The starting design is a 119-residue nanobody (VHH) directed against a bacterial transmembrane anchor protein, whose sequence here may represent a single domain.

Target sequence: MIANEAPFQTKEMMLVLQPNEGAEIKAAMREGDSFVFTWKAEGGAVNFDMHGEPPNAGDQFSSYWRDREQTAAHGNFIAPFDGAHGWYWSNKGTQPVTVIVRVSGFFEKLYRP

Starting nanobody: EVQLVESGGGLVQPGGSLRLSCAASGFISLYSRISWVRQAPGKGLEWVSYILLFDDLTNYADSVKGRFTISRDNSKNTLYLQMNSLRAEDTASYYCARSYVDSDYFDVWGQGTLVTVSS

Co-folded model of the target and the binder:
Amino acid sequence: MIANEAPFQTKEMMLVLQPNEGAEIKAAMREGDSFVFTWKAEGGAVNFDMHGEPPNAGDQFSSYWRDREQTAAHGNFIAPFDGAHGWYWSNKGTQPVTVIVRVSGFFEKLYRP
Amino acid sequence: EVQLVESGGGLVQPGGSLRLSCAASGFISLYSRISWVRQAPGKGLEWVSYILLFDDLTNYADSVKGRFTISRDNSKNTLYLQMNSLRAEDTASYYCARSYVDSDYFDVWGQGTLVTVSS
């Protein structure tokens, strides 16, 4: 079998946001790759933005979903283009928040940029 | 291409105030962190403050907390550092610099503006 697609996999990553910190987790994907995801915030709520960037895009990003003061989100995602697709979270609260994201599907890797 | 230009430096007496500006040109991603970093004569770089562009979250070094305030004016694409209760140890060249939100690498720097706190 000759496959140009990423293998099916499940990955989980965790990050801790101190007050007024932000961070990203991204998946390297090809157009048409898909995954389901869930993330949860423990210790407080976060603002988030789910977005994608093609290779060599500079500061250009495509925002898919953003919201404020959430503790979880779940969804199905299909990459509309080759690139990095993932989430930004920020902690506007006064306590540390732990974000745990679990991704199941077809992607090359899940990483901190 | 993103460019940052600082202004507003000068000579000020101890206890005085000064406002620095950092004018940005070009498109800056909302997932950017803009920092003020300073360098005292003969010393290394010291981080002062940052603002997260996505939701205006701010942080400060302990040495300036309560005296300095970072802010921005989106209508002018400009960031400010309001410096109050200035001390001799605040004498430095002040730079604004861009990184992505959780990176220690600054990929855009301004030219700097000199602040001298002296009698």

All structures and effects on binding are computed predictions, and none is an experimental measurement. Numbering runs sequentially along each chain rather than by an antibody scheme.

The nanobody lays all three CDR loops against the target's strands and adjoining loops. CDR1 covers target D49, H51, D59, F61 and Y88. CDR2 reaches from target D49 and Y88 across N47 and S90 to N20, E21 and K92. CDR3 rests on target G22, A23, F61 and Y88 and forms salt bridges with target D59 and R112. Each trial edits the parent, meaning the best design so far, and is compared with it.

## Trial 1: I28T/D55A/Y100D

Binder I28 grazes target D59, and binder D55 hydrogen-bonds to target N47 and S90. Binder Y100 bonds to target D59 and the G58 backbone while lying against F61. The three edits bring a large predicted loss, with no reliable pose. Removing the bonds at 55 or placing an acid near target D59 could be responsible, but neither is isolated.

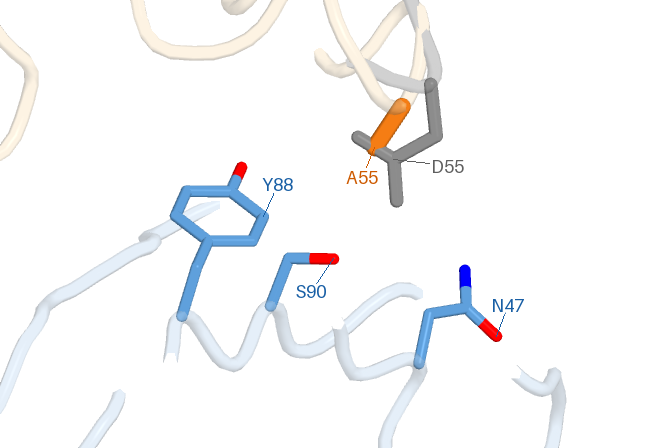
D55A on the parent's pose near target N47, Y88 and S90, with the old side chain gray, the new one orange and target residues blue, as in all close-ups. The close-ups each come from a single predicted structure, whose polar contacts are dashed; a bond that most other predictions lack is treated as absent in the text.

## Trial 2: L52D

Binder L52, in CDR2, rests against target E21. Aspartate is predicted to be very damaging, and the complex cannot be modelled with confidence. It probably trades nonpolar contact for repulsion between two acids.

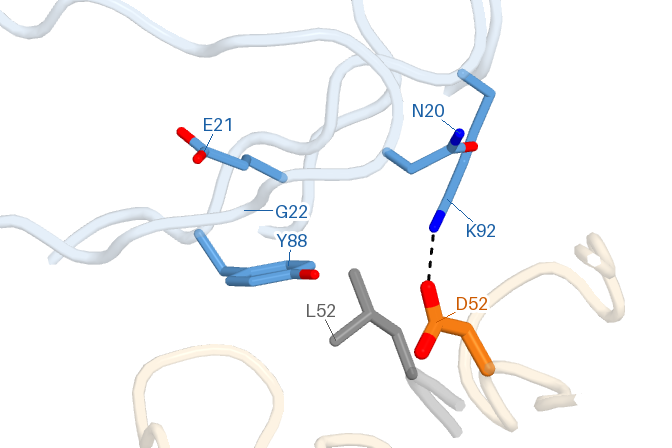
L52D beside target N20, E21 and Y88.

## Trial 3: L30F/L57W/N59G

Binder L57 packs against target N20 and K92, while binder L30 brushes target R66 and binder N59 brushes target P19 and N20. The predicted effect is strongly negative. No dependable pose emerges, and the added aromatic bulk cannot be separated from glycine's flexibility as a cause.

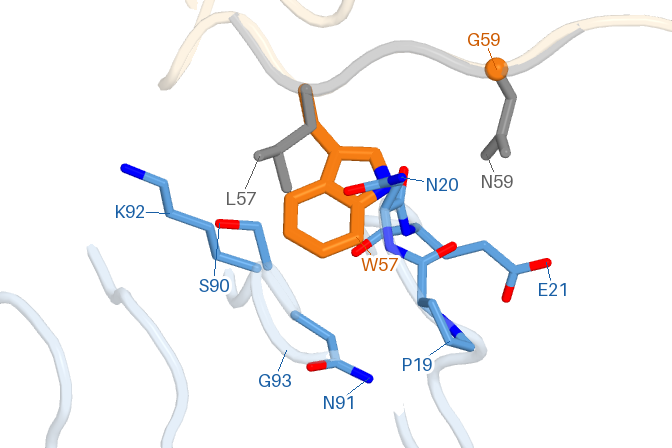
L57W/N59G on the parent's pose near target P19, N20 and K92.

## Trial 4: F54Y

The ring of binder F54, in CDR2, lies on target D49 and Y88. Adding a hydroxyl gives a large predicted loss. The nanobody adopts a different pose, with Y54 against target F61, so the result may say little about how tyrosine fits the original site.

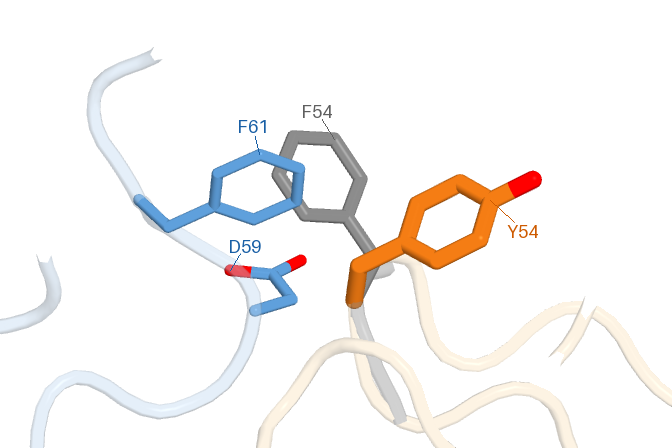
F54Y near target D59 and F61, with the old binder laid onto the new pose.

## Trial 5: S29P

Binder S29, in CDR1, contacts target D59 and F61. Proline is predicted to be highly damaging. It only skims target D59, and the salt bridge from binder R98 to that residue disappears. New contacts, from binder F54 to target R66 and binder Y100 to target E24 and P113, do not compensate. Proline's rigid backbone, which lacks an amide hydrogen, may unsettle the fit around target D59.

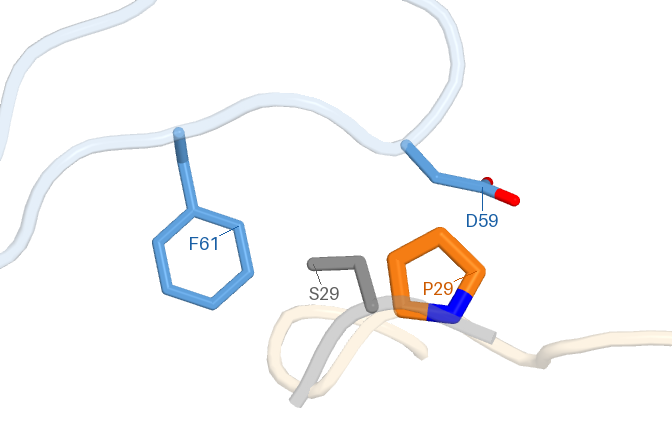
S29P beside target D59 and F61.

## Trial 6: F54V

Valine replaces the binder ring that covers target D49 and Y88. A large predicted loss follows, without a credible pose. A short, branched side chain is probably a poor substitute for a flat aromatic face.

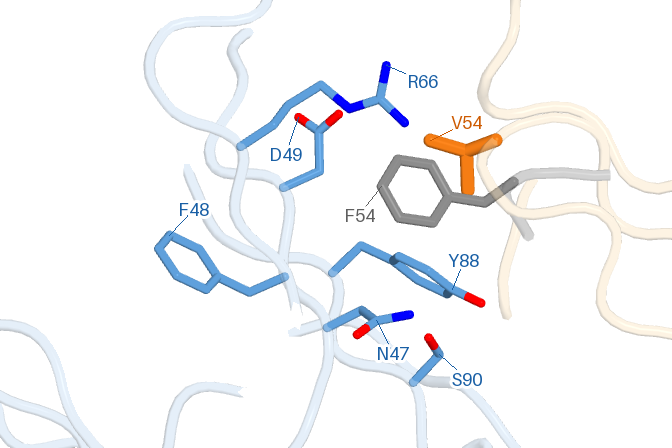
F54V near target D49, R66 and Y88.

## Trial 7: I28V/L52S/D55N

Binder I28 lightly touches target D59, binder L52 leans on target E21, and binder D55 bonds to target N47 and S90. Together the edits have a strongly negative predicted effect, and placement becomes uncertain. Lost packing at 52 and altered hydrogen bonding at 55 are both plausible causes.

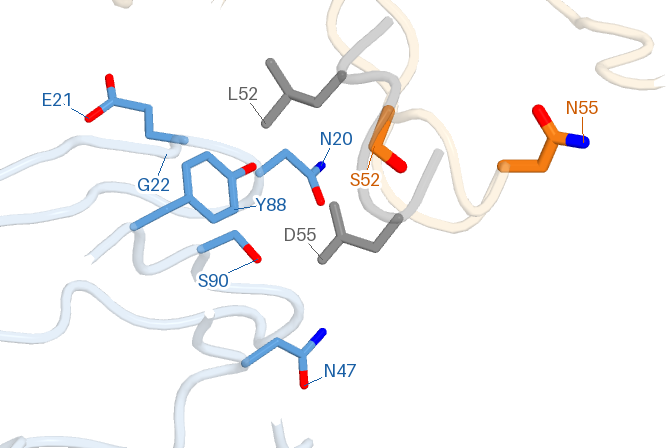
L52S/D55N on the parent's pose near target E21, N47 and S90.

## Trial 8: D102H

Binder D102, in CDR3, touches target A23 and pairs with target R112. Histidine is predicted to be severely damaging and yields no trustworthy pose. The acidic charge is gone, but the difficulty may instead be fitting a ring where a small side chain sat.

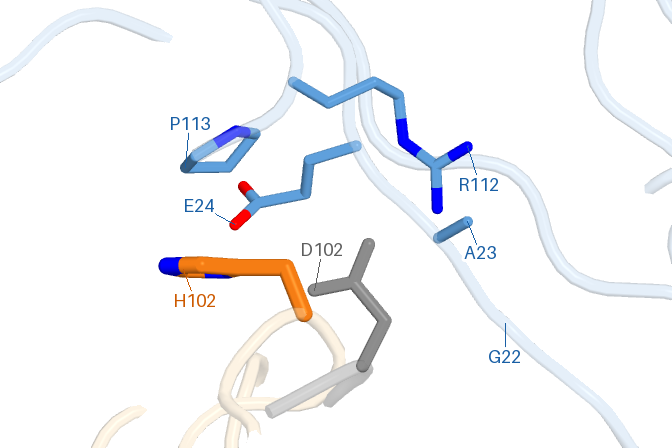
D102H on the parent's pose near target A23, E24 and R112.

## Trial 9: F54I

Isoleucine takes the place of binder F54 over target D49 and Y88. The predicted loss is large. I54 keeps both contacts and adds a backbone hydrogen bond to target R66, but its neighbors shift. Binder L52 and D55 gain contact with target Y88, and D55 also bonds to target K92. Meanwhile binder Y31, Y50 and L52 lose target Y88, N20 and E21, respectively. Branching close to the backbone may disturb how CDR2 sits.

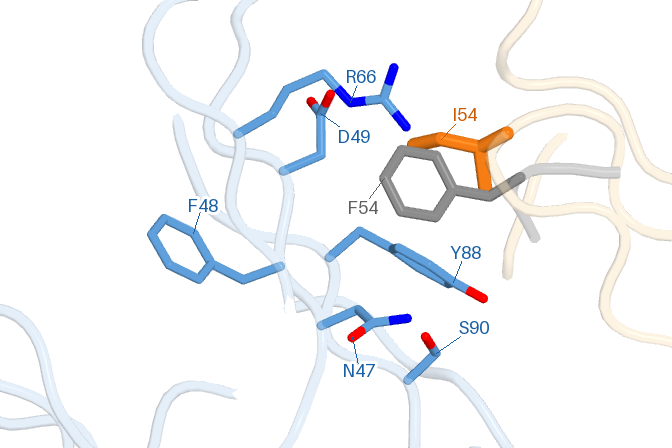
I54 in place of F54 near target D49, R66 and Y88.

## Trial 10: R98D

Binder R98, in CDR3, forms a salt bridge with target D59. Reversing its charge has a strongly negative predicted effect and leaves the pose unresolved. An attraction has probably become a repulsion.

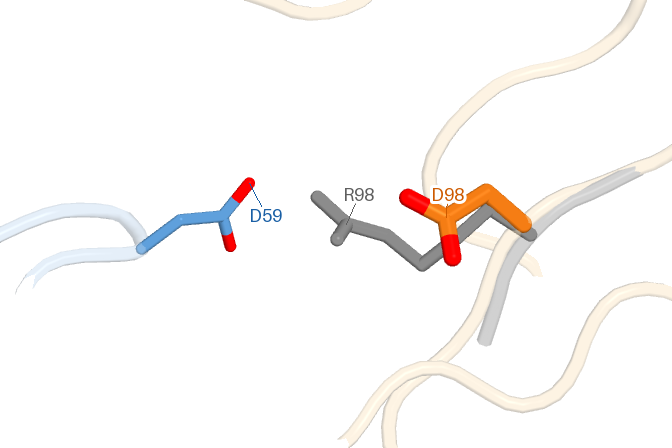
R98D on the parent's pose beside target D59.

## Trial 11: L57I

Binder L57 sits against target N20 and K92. Its isomer gives a predicted loss. I57 retains both contacts, but the backbone hydrogen bond from neighboring binder T58 to target N20 breaks. Moving the branch point probably nudges this stretch of CDR2 out of place.

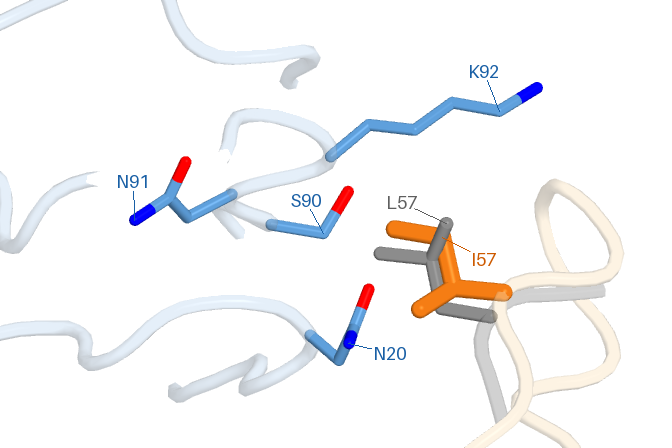
L57I beside target N20 and K92.

## Trial 12: L57F

Phenylalanine replaces the same binder leucine, next to target N20 and K92. It is predicted to be very damaging, and no convincing pose is found. Together with the isoleucine result, this suggests that leucine's shape matters beyond its hydrophobicity.

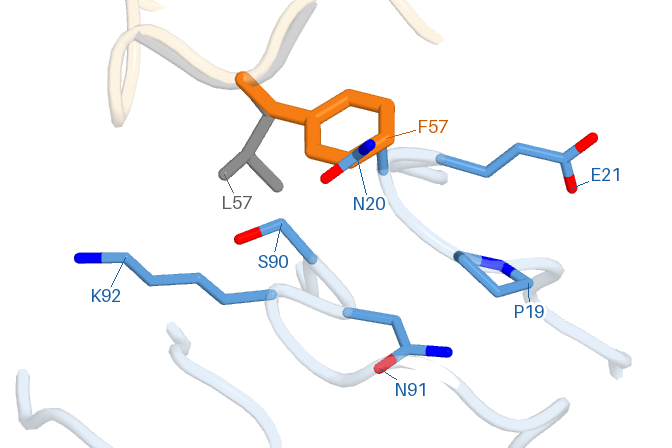
L57F on the parent's pose near target N20 and K92.

## Trial 13: L52Y

Tyrosine enlarges the binder side chain resting on target E21. The outcome is a large predicted loss with no reliable placement. Since aspartate also fares poorly, the site appears to prefer a medium-sized nonpolar residue.

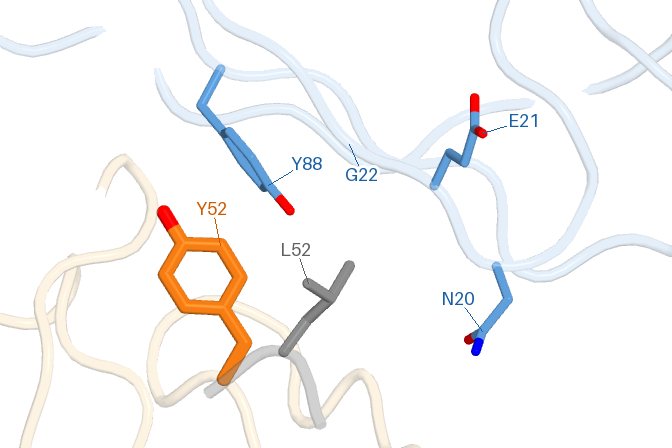
L52Y near target N20, E21 and Y88.

## Trial 14: F27L/F54Y/D102S

Binder F27 contacts target D59, binder F54 covers target D49 and Y88, and binder D102 touches target A23 and pairs with target R112. The combination gives a predicted gain and becomes the parent.

L27 reaches target Q60 as well as D59. Y54 keeps the ring's packing, touches target R66 and hydrogen-bonds to target D49. S102 gives up the salt bridge, instead bonding to target E24 and contacting P113. Binder N59 also gains a bond to the backbone of target P19. Neutral hydroxyl groups plausibly suit this acidic surface, but no single edit can be credited. F54Y alone gave a large predicted loss, so its effect seems to depend on the accompanying edits.

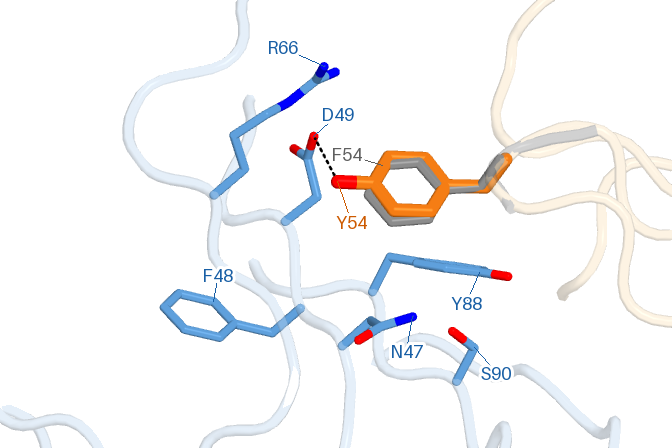
F54Y near target D49, R66 and Y88.

## Trial 15: S29N/L30Q/Y50N

Binder S29 contacts target F61 and bonds through its backbone to target D59. Binder L30 grazes target R66, and binder Y50 bonds to the backbone of target N20. The predicted effect is strongly negative, with no well-defined pose. Asparagine may crowd position 29 or fall short of target N20 from position 50, though the edits cannot be disentangled.

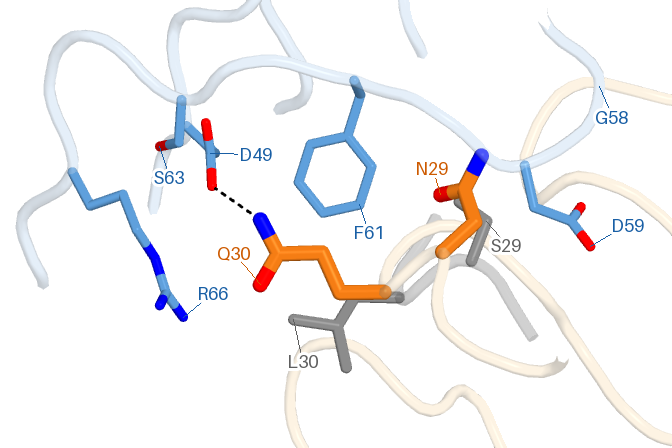
S29N/L30Q near target D59, F61 and R66.

## Trial 16: R33K

Binder R33, in CDR1, has no persistent contact with the target. Lysine is predicted to be advantageous and joins the parent. It has no persistent contact either, so the interface does not explain the gain.

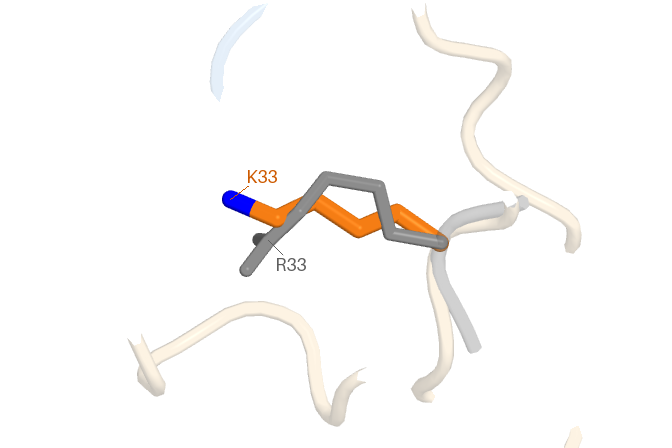
R33K, with no target residue close enough to be drawn.

## Trial 17: Y31L

Binder Y31, in CDR1, hydrogen-bonds to target D49 and packs among target E24, D49, H51, F61 and Y88. Leucine brings a predicted loss. It preserves most of the packing but leaves target D49, and binder L27, D55 and V101 lose their contacts with target D59, N47 and E24, respectively. Tyrosine's ring and hydroxyl probably help seat the surrounding loops.

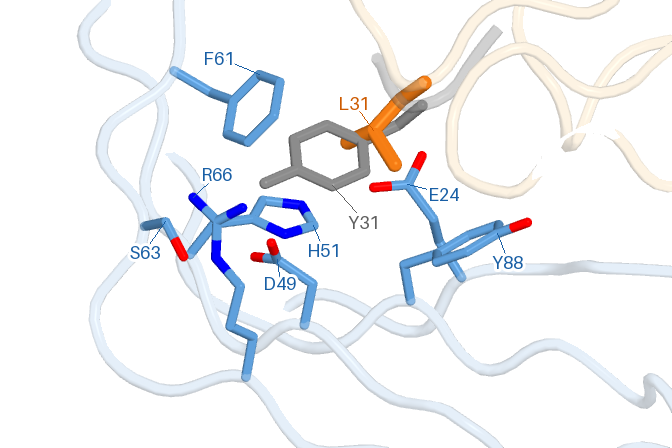
Y31L among target E24, D49, H51, F61 and Y88.

## Trial 18: Y54A

Binder Y54 lies on target D49 and Y88 and hydrogen-bonds to D49. Trimming it to alanine is predicted to be damaging. A54 touches only target Y88, and binder D55 exchanges its bond to target N47 for one to Y88. The methyl group is probably too short to replace the ring's contact with target D49.

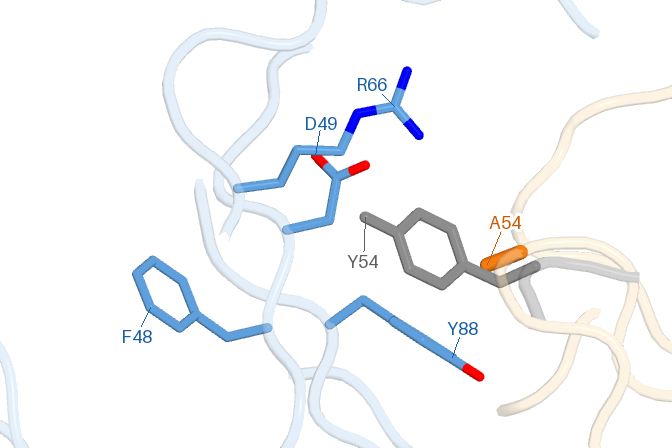
Y54A near target D49 and Y88.

## Trial 19: Y100R

In the parent, binder Y100 hydrogen-bonds to target D59. Arginine produces a predicted gain and is kept. R100 forms salt bridges with target E24 and E53, which probably outweigh its closeness to the positive target K26. Binder D55 adds a bond to target Y88, while binder S102 gains contact with target A23 and loses its bond to the E24 backbone.

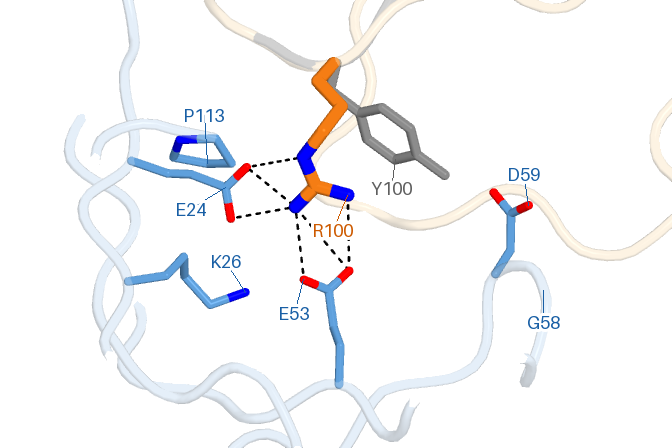
Y100R among target E24, K26, E53 and D59.

## Final design

The best design carries F27L/R33K/F54Y/Y100R/D102S. It shows a large predicted gain over the start, and its interface is modelled with confidence.

Final nanobody: EVQLVESGGGLVQPGGSLRLSCAASGLISLYSKISWVRQAPGKGLEWVSYILLYDDLTNYADSVKGRFTISRDNSKNTLYLQMNSLRAEDTASYYCARSRVSSDYFDVWGQGTLVTVSS

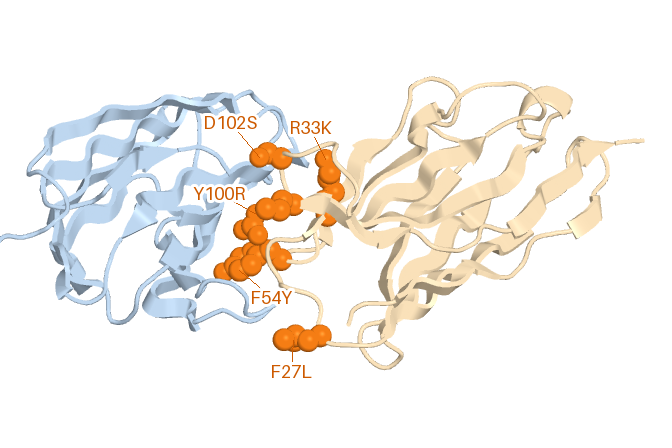
The final complex, with the target pale blue, the binder pale orange and side chains that differ from the start as orange spheres.

The predictions favor a binder that meets this acidic surface with aromatic rings, hydrogen-bond donors and well-placed positive charges. Binder Y31 and Y54 cover target Y88 and both bond to target D49, while binder R98 pairs with target D59 and binder R100 with target E24 and E53. Tyrosine at 54 is favored only in the company of L27 and S102, and the preference for binder K33 remains unexplained.

Around this core, the predictions favor leucine at binder 52 against target E21 and at binder 57 against target N20 and K92, with small residues at binder 29 and 102. Binder Y50 and T58 bond to target N20, and binder D55 to target N47, Y88 and S90, although none of these three is tested alone. The binder substitutions to avoid, by the same predictions, are acids at 52 and 98, rings at 52, 57 and 102, proline at 29, isoleucine at 57, and aliphatic replacements for the aromatic residues at 31 and 54.